# An antibody Fv against a bacterial DUF3303 domain-containing protein

The site on this DUF3303 domain-containing protein poses a mixed chemical problem. A helix sets charged side chains among small nonpolar ones, then runs into a loop rich in glycine and proline, with a second helix nearby. A binder has to accommodate charge, exposed backbone and hydrophobic surface together.

Target sequence: MKYIVTYEIRSAGRDAAIARFKATGGPTPPGATLLGRWTRADFSGGYALVESDDVTAVLQFALSWNDLIEIGVEPVVEDAALAEVLGRMS

Starting Fv: VH: EVQLQQSGAEIVRSGASVKLSCAASGFPVTSIAIHWVKQRPEQGLEWIGWIAAQTGLTAYAPKFQGKATMTADTSSNTAYLQLSRLTSEDTAVYFCNGITYGPNGDIITYWGQGTTLTVSS VL: DVLMTQTPLSLPVSLGDQASISCRSSQSLQLGEDVYDLEWYLQKPGQSPKLLIYKASTRYSGVPDRFSGSGSGTDFTLKISRVEAEDLGVYYCFQSFHLPLTFGGGTKLEIK

The predicted pose of the binder on its target:
Amino acid sequence: MKYIVTYEIRSAGRDAAIARFKATGGPTPPGATLLGRWTRADFSGGYALVESDDVTAVLQFALSWNDLIEIGVEPVVEDAALAEVLGRMS
Amino acid sequence: EVQLQQSGAEIVRSGASVKLSCAASGFPVTSIAIHWVKQRPEQGLEWIGWIAAQTGLTAYAPKFQGKATMTADTSSNTAYLQLSRLTSEDTAVYFCNGITYGPNGDIITYWGQGTTLTVSS
Amino acid sequence: DVLMTQTPLSLPVSLGDQASISCRSSQSLQLGEDVYDLEWYLQKPGQSPKLLIYKASTRYSGVPDRFSGSGSGTDFTLKISRVEAEDLGVYYCFQSFHLPLTFGGGTKLEIK
């Protein structure tokens, strides 16, 4: 399953978040695969596309960062799965 | 069992290159940052750099730019440190150190056993 | 580069003594309110370094509570309340806030 992870960088956590990224390059915990990461151009936050078959790995990913930044996690449905569900409706 | 297993001791001629390995077991190498640390005989620790294997992103200490090249192979679950144009100053033990973050930013870390490199004239 | 200066270079002790090791950085390591990106490592002879303290004062998993870290800004201290034989070795401070990441020069804890 895929998840959109949204993160928000507040002024109080900005320097710490930069430092952690500079120290590690931002690896992901086991059980979650990072498919892409984007930072908004104003550095207010960003997005990550994460794939996992275990939502607890996605939670662990959020917990590894949400001491410094605000993390939102949304499961998403891609077009192939959406088309399958919609096809059953007729 | 979680560990980082480093390649065996190397004796290499001055001017040559060497590639040291750090194999992860018990976890995917993509889940950690791999740091490389140099320790010359009877001396302190020097940070060489880190690699994030999932993206290939690296950071190097300026002293090691042009000297060291870090790579990772996700299919073999192994990180590598290549050292070029070897001199006697490169004679050292080289450690790999895996770092990841758990809940609340807690650190989880593993150290390899070190690889002794000796550069001969 | 952030210079990490440790004192003393050598610290002879008797078992059971308190030991205190200082680390000074050339730049602030402050991450946020009371949070500093400073680590302490112990390297025993013939072994890899082992993490003792991170964030200046947080003990790593499995580290005995006789180890404590403190400090702020640029001045940090590692204390060992009752030195045991297993504590002997070389202690390094390490900053992970500024690139390049840098170690202190080391402090050898040894029996007098």
């Amino acid at each position: 399953m895929k998840y959109i992870v949204t993160y928000e960088i507040r002024s109080a956590g900005r320097d710490a978040a930069i430092a952690r990224f500079k120290a590690t390059g931002g690896p992901t915990p086991p059980g979650a695969t990072l498919l892409g990461r984007w930072t908004r151009a104003d550095f207010s936050g960003g997005y990550a596309l994460v794939e996992s078959d275990d939502v607890t790995a996605v939670l662990q990913f959020a917990l590894s960062w949400n001491d410094l930044i605000e993390i939102g996690v949304e499961p998403v449905v891609e077009d192939a799965a959406l088309a399958e569900v919609l096809g059953r409706m007729s | 069992e979680v560990q980082l297993q480093q390649s065996g001791a190397e004796i290499v001629r001055s001017g040559a290159s060497v590639k040291l390995s750090c194999a992860a077991s018990g976890f995917p190498v993509t889940s950690i940052a791999i740091h490389w640390v140099k320790q010359r005989p009877e001396q302190g620790l020097e940070w060489i750099g880190w690699i994030a294997a999932q993206t290939g992103l690296t950071a190097y200490a300026p002293k090691f730019q042009g000297k060291a090249t870090m790579t990772a192979d996700t299919s073999s679950n192994t990180a590598y440190l290549q050292l070029s144009r070897l001199t006697s100053e490169d004679t050292a033990v080289y450690f790999c150190n895996g770092i990841t973050y758990g809940p609340n930013g807690d650190i989880i870390t593993y150290w390899g056993q070190g690889t002794t490199l000796t550069v001969s004239s | 580069d952030v210079l990490m200066t440790q004192t003393p270079l050598s610290l002879p002790v008797s078992l059971g003594d308190q030991a205190s090791i200082s680390c000074r950085s050339s730049q602030s390591l402050q991450l946020g309110e009371d949070v500093y990106d400073l680590e302490w490592y112990l390297q025993k002879p013939g072994q890899s370094p082992k993490l003792l303290i991170y964030k200046a004062s947080t003990r790593y998993s499995g580290v005995p509570d006789r180890f404590s870290g403190s400090g702020s800004g640029t001045d940090f201290t590692l204390k060992i309340s009752r030195v045991e034989a297993e504590d002997l070795g070389v202690y390094y401070c390490f900053q992970s806030f500024h690139l390049p990441l840098t170690f202190g020069g080391g402090t050898k804890l040894e029996i007098k």

All structures and changes in binding were computed, not measured. H: and L: mark the binder's heavy and light chains, and unprefixed residues belong to the target. Numbering is sequential along each chain. A script chose the swaps, and each variant was compared with the reference, the best design up to that point.

## H:I107K and L:L99D

The variant carrying H:I107K and L:L99D was classed as strongly affinity-enhancing in prediction and became the reference. In CDR-L3, L:L99 had rested against K22, and the aspartate formed a salt bridge with it. L:F97 gained a backbone hydrogen bond to the same lysine, while H:W50 lost some packing. Pairing the charge is a plausible explanation, though H:I107K, without steady target contact before or after, may have contributed.

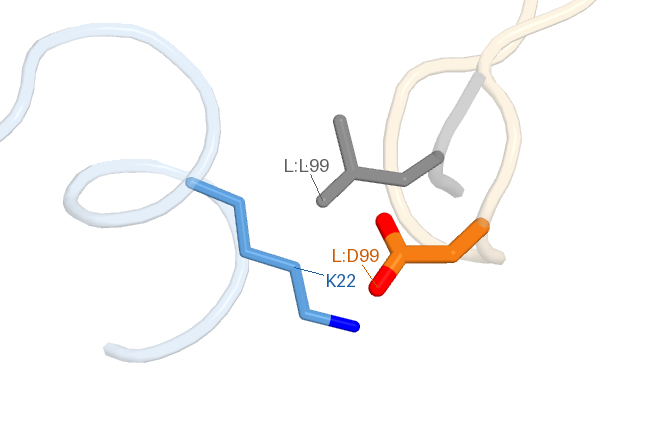
L:L99D beside K22, with the old side chain gray, the new one orange and the target's residues blue. Throughout, dashed lines are the polar contacts of just the one model drawn; the text follows the consensus of the predictions, so the two can differ.

## H:A33F and H:G105M

H:A33F with H:G105M was predicted to make the binder bind much worse. H:A33 in CDR-H1 had sat against T24, and H:G105 in CDR-H3 had grazed R20, L63, S64 and D67. The variant yielded no reliable pose, so crowding by either larger side chain was only a guess.

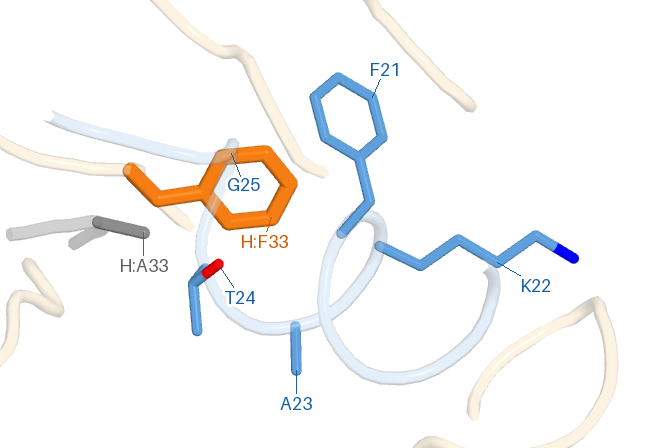
H:A33F with target residues F21, K22, A23, T24 and G25.

## H:I32V and H:N104G

After H:I32V and H:N104G, the modelled interface was more stable, and both swaps entered the reference. H:V32 brushed P27 as the isoleucine had. H:G104 kept the backbone-to-backbone hydrogen bond with L63, and neighbouring H:P103 gained packing against Q60. Glycine may have let CDR-H3 settle against the second helix, but the swaps were not tested separately.

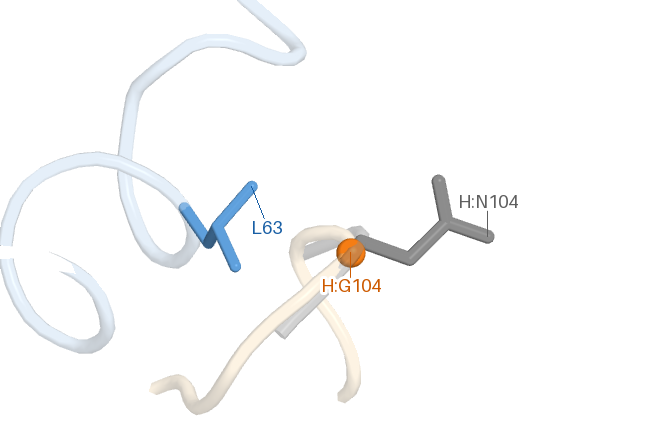
H:N104G beside L63.

## H:G105D and L:F97L

With H:G105D and L:F97L, the binder was expected to bind far less readily. L:F97 in CDR-L3 had covered D15, I18 and A19, and H:G105 had lain near D67. Leucine offers less surface and aspartate might repel D67, but no trustworthy pose emerged to support either idea.

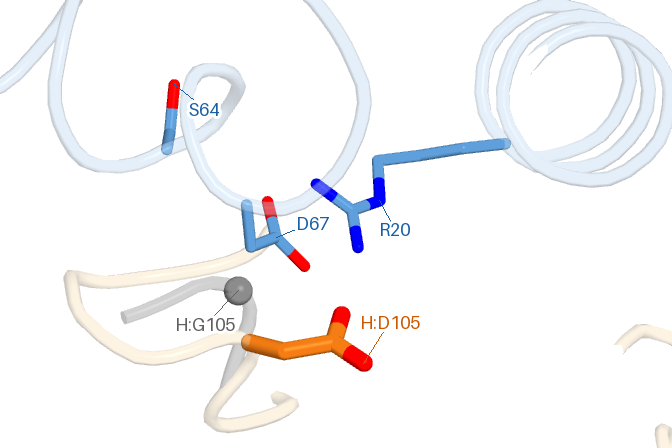
H:G105D with R20, S64 and D67.

## H:A53P and H:D106S

Adding H:A53P and H:D106S left the predicted grip about the same, and the reference was kept. Neither position, in CDR-H2 and CDR-H3 respectively, held a steady target contact before or after. H:P103 lost Q60 and L:K55 came near the like charge of R20, apparently at little net cost.

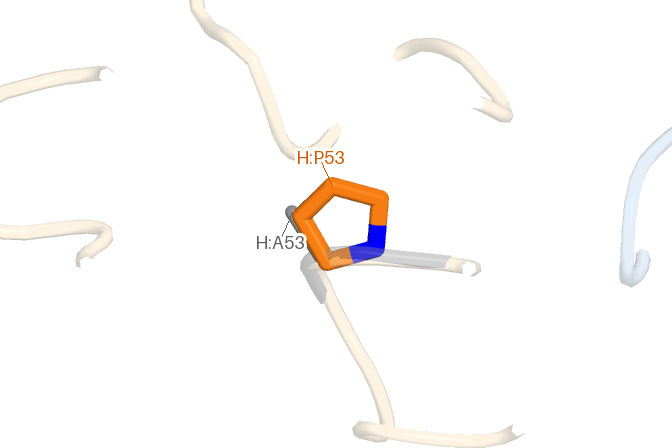
H:A53P, with no target residue close enough to be drawn.

## H:P103K and L:F97M

The H:P103K and L:F97M variant was predicted to be strongly affinity-reducing. The lysine kept the proline's contact with L63 but not with Q60. The methionine gave up the ring's packing against D15, I18 and A19 and the backbone bond to K22, which it merely brushed. Both swaps traded a ring for a flexible chain, which probably fitted the helices less snugly.

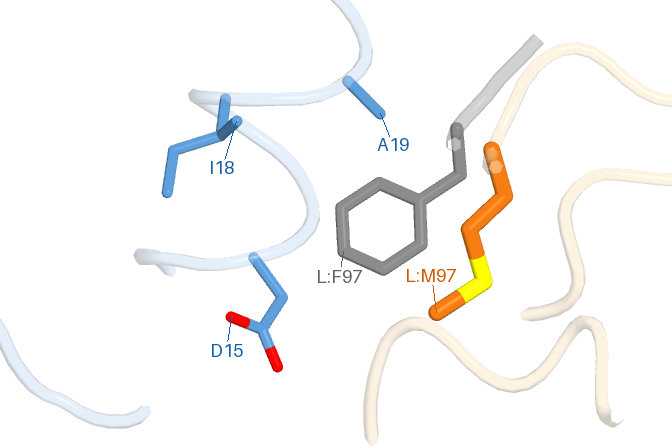
L:F97M with D15, I18 and A19.

## H:T30S and L:L31F

Together, H:T30S and L:L31F made the binder bind much worse in the model. H:S30 skimmed P27 and T28 just as the threonine had. In CDR-L1, L:L31 had lain across D15, A16 and A19, whereas phenylalanine reached only D15. L:Y36 picked up A16, but the L:F97 bond to K22 and the H:P103 contact with Q60 disappeared. The flat ring seemed a poorer fit than branched leucine.

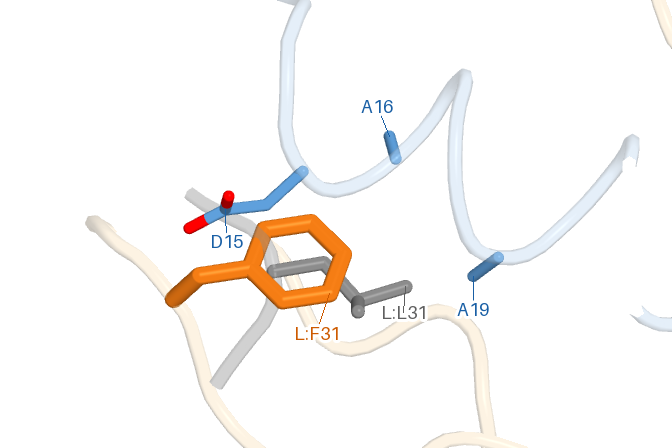
L:L31F with D15, A16 and A19.

## H:T109N and L:L101P

The interface after H:T109N and L:L101P was predicted to be more stable, and this variant became the reference. These CDR-H3 and CDR-L3 positions had no steady contact with the target in either form. The contacts did not explain the gain, though an effect on loop shape was possible.

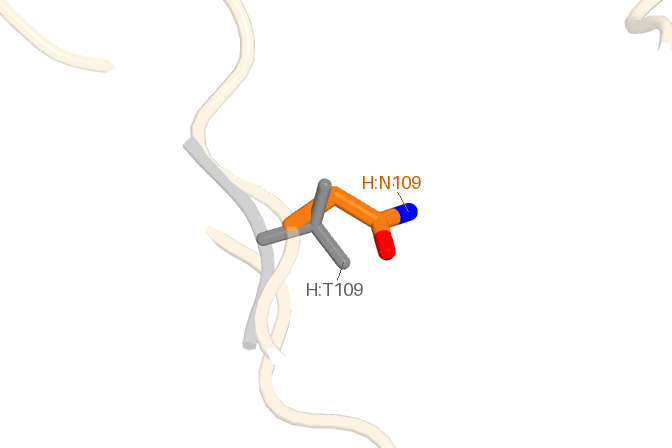
H:T109N, with no target residue near enough to show.

## H:G102R and L:F97D

Given H:G102R and L:F97D, the modelled binder bound far less readily. H:G102 in CDR-H3 had lightly touched L63 and S64, and arginine grazed only S64. L:D97 kept the backbone bond to K22 but lost the packing against D15 and A19, while L:L31 lost A16 and A19. A carboxylate near D15 was probably a poor substitute for a nonpolar ring, although the arginine may also have hurt.

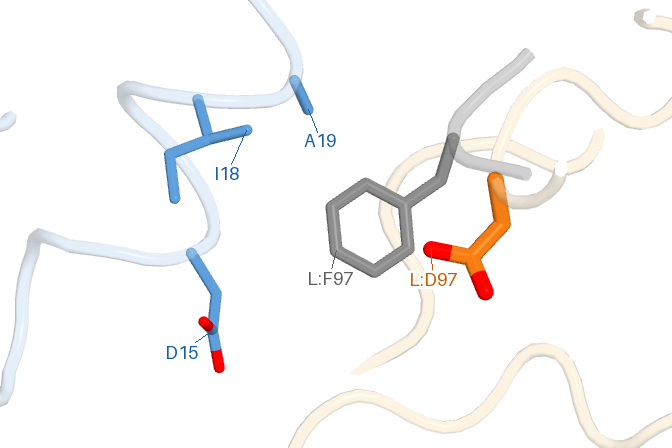
L:F97D with D15, I18 and A19.

## H:A33G and H:G105A

Introducing H:A33G and H:G105A loosened the predicted grip. H:G33 exchanged packing against T24 for a backbone hydrogen bond with it, and H:A105 pressed against D67. H:I99 gained A23, but H:G104 lost its bond to L63, H:S31 lost P29 and H:W50 lost T24. Even a methyl group at H:105 may have displaced the loop, though the lost methyl at H:33 could also have mattered.

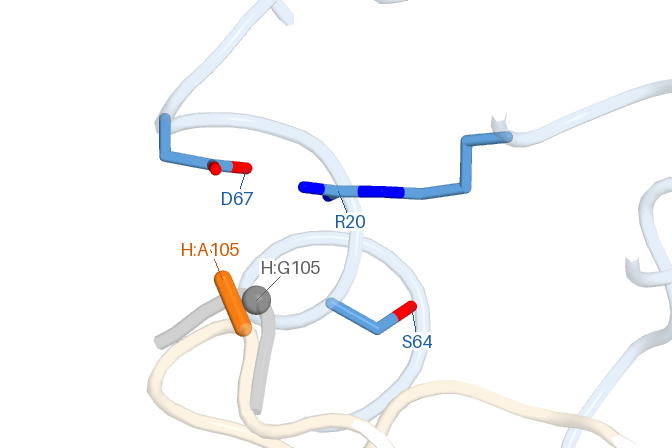
H:G105A with R20, S64 and D67.

## L:L31F and L:D99P

L:L31F combined with L:D99P was computed to be strongly affinity-reducing. Phenylalanine again met only D15, and the uncharged proline gave up the salt bridge and any steady contact with K22. L:F97 also came away from D15 and A19, and H:H35 lost its packing against A23. The light chain's hold on the first helix appeared to weaken at both ends.

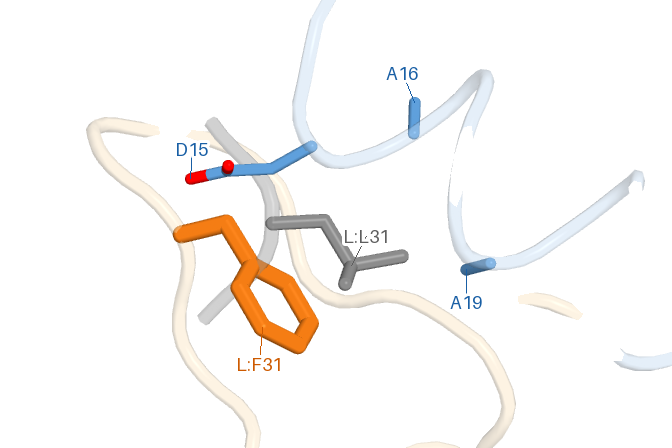
L:L31F with target residues D15, A16 and A19.

## H:L57E and H:G102E

H:L57E and H:G102E were predicted to make the binder bind worse. H:L57 in CDR-H2 had leaned on F21, which glutamate hardly reached. H:E102 stayed at the edge of L63 and S64 without finding a charged partner. H:W50 lost packing against K22 and T24, and H:S31 lost P29. Placing charges beside these uncharged residues plausibly cost hydration with little in return.

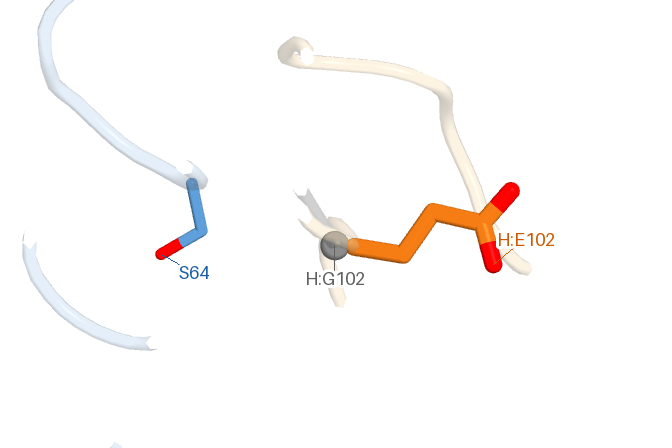
H:G102E beside S64.

## H:V32L and H:A52T

With H:V32L and H:A52T, the computed interface was about as stable as before, so neither was carried forward. H:L32 still only brushed P27. In CDR-H2, H:A52 had skimmed T24 and G25, whereas threonine hydrogen-bonded to the T24 backbone and nestled against G25 and P27. H:F27 gained P30 and H:S31 bonded to the T28 backbone, while H:Q54 lost L34. The added contacts brought no clear benefit.

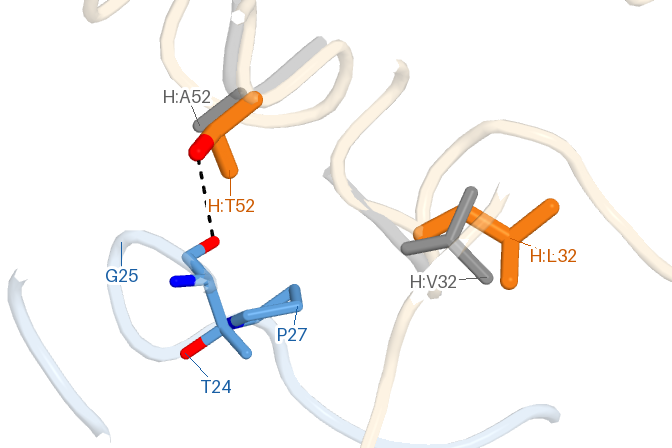
H:A52T and H:V32L with T24, G25 and P27.

## H:L57V and L:L31N

Carrying H:L57V and L:L31N, the binder was expected to bind less readily. The shorter valine made no steady contact with F21, and the polar asparagine kept D15 but not A16 or A19. L:F97 lost its helix packing and its bond to K22. Leucine's reach and nonpolar surface seemed useful at both positions, though their shares could not be separated.

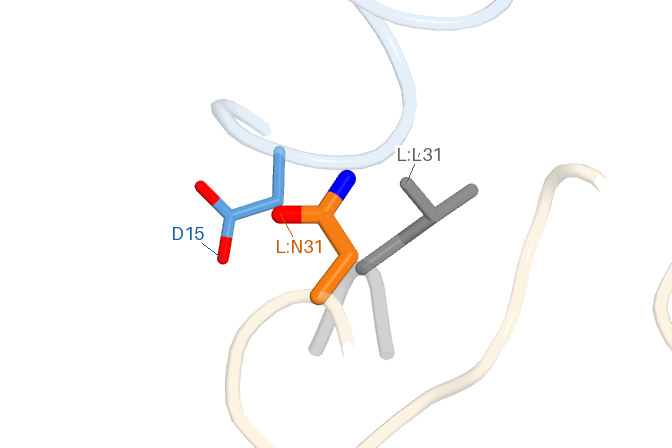
L:L31N beside D15, with the old binder laid onto the new pose.

## H:S31G and L:F97L

Placing H:S31G and L:F97L on the reference loosened its modelled grip. H:S31 in CDR-H1 had rested against P29 and P30, while glycine only skimmed P27 and T28. L:L97 lost D15, A19 and the backbone bond, leaving a faint touch on K22. Each swap removed side-chain surface, which probably accounted for the decline.

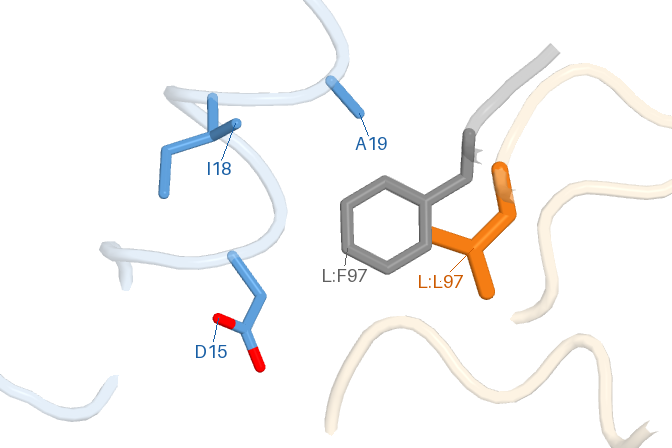
L:F97L with D15, I18 and A19.

## H:Y101N and H:G105Y

The variant with H:Y101N and H:G105Y was classed as affinity-reducing in prediction. H:Y101 in CDR-H3 had spanned R20 and T24, but asparagine kept only R20. H:Y105 lay against D67, and the H:G104 bond to L63 vanished, along with H:S31 packing against P29 and H:W50 against T24. The same losses had accompanied alanine at H:105, suggesting that a side chain there shifted the fit.

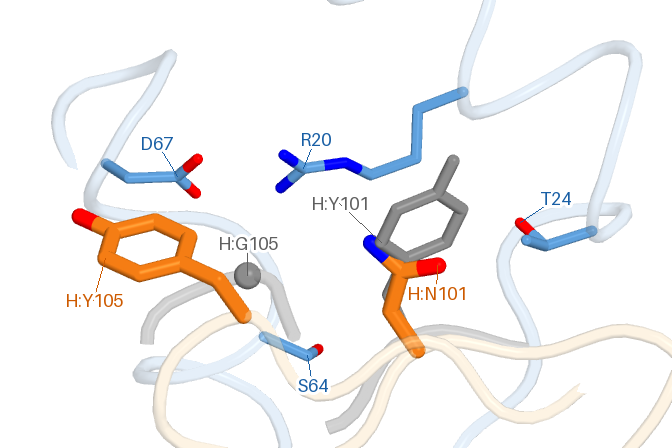
H:G105Y and H:Y101N with R20, T24, S64 and D67.

## H:I99F and H:T100F

H:I99F plus H:T100F made predicted binding much worse. Both CDR-H3 positions had been marginal contacts, and the rings added nothing: H:F99 still grazed A23 and T24, while H:F100 grazed T24 and lost P27. H:W50 lost T24, H:P103 lost Q60, and L:K55 approached R20. The bulk may have distorted the loop, since the direct contacts hardly explained so large a drop.

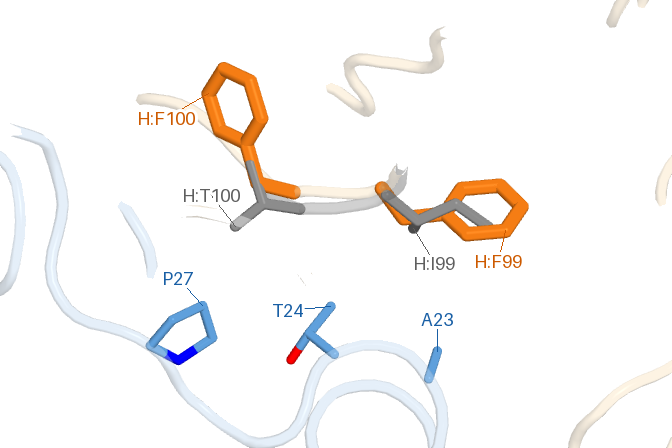
H:I99F and H:T100F with A23, T24 and P27.

## H:G104S and H:G105H

After H:G104S and H:G105H, the interface was predicted to be less stable. The histidine hydrogen-bonded to N66 and the L63 backbone and lay against S64 and D67. However, H:S104 lost the glycine's bond to L63, and the H:S31 contact with P29 and the H:W50 contact with T24 went again. The new bonds apparently did not repay the disturbance.

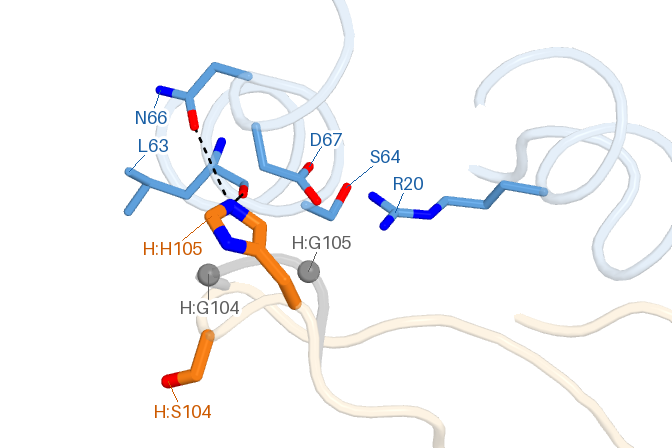
H:G105H and H:G104S with R20, L63, S64, N66 and D67.

## What this target wants from a binder

The best design carried H:I32V, H:N104G, H:I107K, H:T109N, L:L99D and L:L101P. It was predicted to bind far better than the start, with a confidently modelled interface.

Final Fv: VH: EVQLQQSGAEIVRSGASVKLSCAASGFPVTSVAIHWVKQRPEQGLEWIGWIAAQTGLTAYAPKFQGKATMTADTSSNTAYLQLSRLTSEDTAVYFCNGITYGPGGDKINYWGQGTTLTVSS VL: DVLMTQTPLSLPVSLGDQASISCRSSQSLQLGEDVYDLEWYLQKPGQSPKLLIYKASTRYSGVPDRFSGSGSGTDFTLKISRVEAEDLGVYYCFQSFHDPPTFGGGTKLEIK

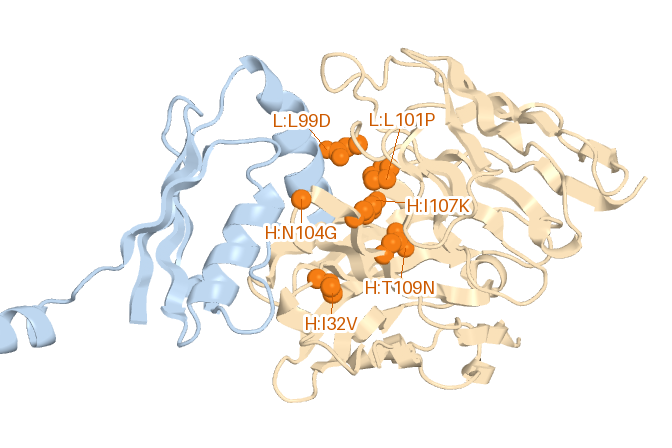
The whole final complex, with the target pale blue, the binder pale orange and side chains that differ from the start as orange spheres.

Because swaps came in pairs, preferences at single positions remained inferences. Along the first helix, the predictions favored aspartate at L:99 facing K22, phenylalanine at L:97 over D15 and A19, and leucine at L:31 across D15, A16 and A19. They also favored keeping leucine at H:57 against F21, tyrosine at H:101 against R20 and T24, and alanine at H:33 against T24.

H:H35 and H:W50 bonded to the backbone of A23 and K22, H:Q54 bonded to T28, and H:P28 and H:S31 met the loop's prolines. Of these, only H:S31 was varied. At the second helix, the predictions favored a compact CDR-H3, with proline at H:103 and glycines at H:102, H:104 and H:105, where H:G104 bonded to L63 through its backbone.

The changes to avoid were any of the tested side chains at H:105, charge at H:102, paired aromatic rings at H:99 and H:100, and replacements for L:F97 or L:L31. Extra contacts alone did not improve predicted binding, and the favored designs paired the charge of K22 while preserving the packing around it.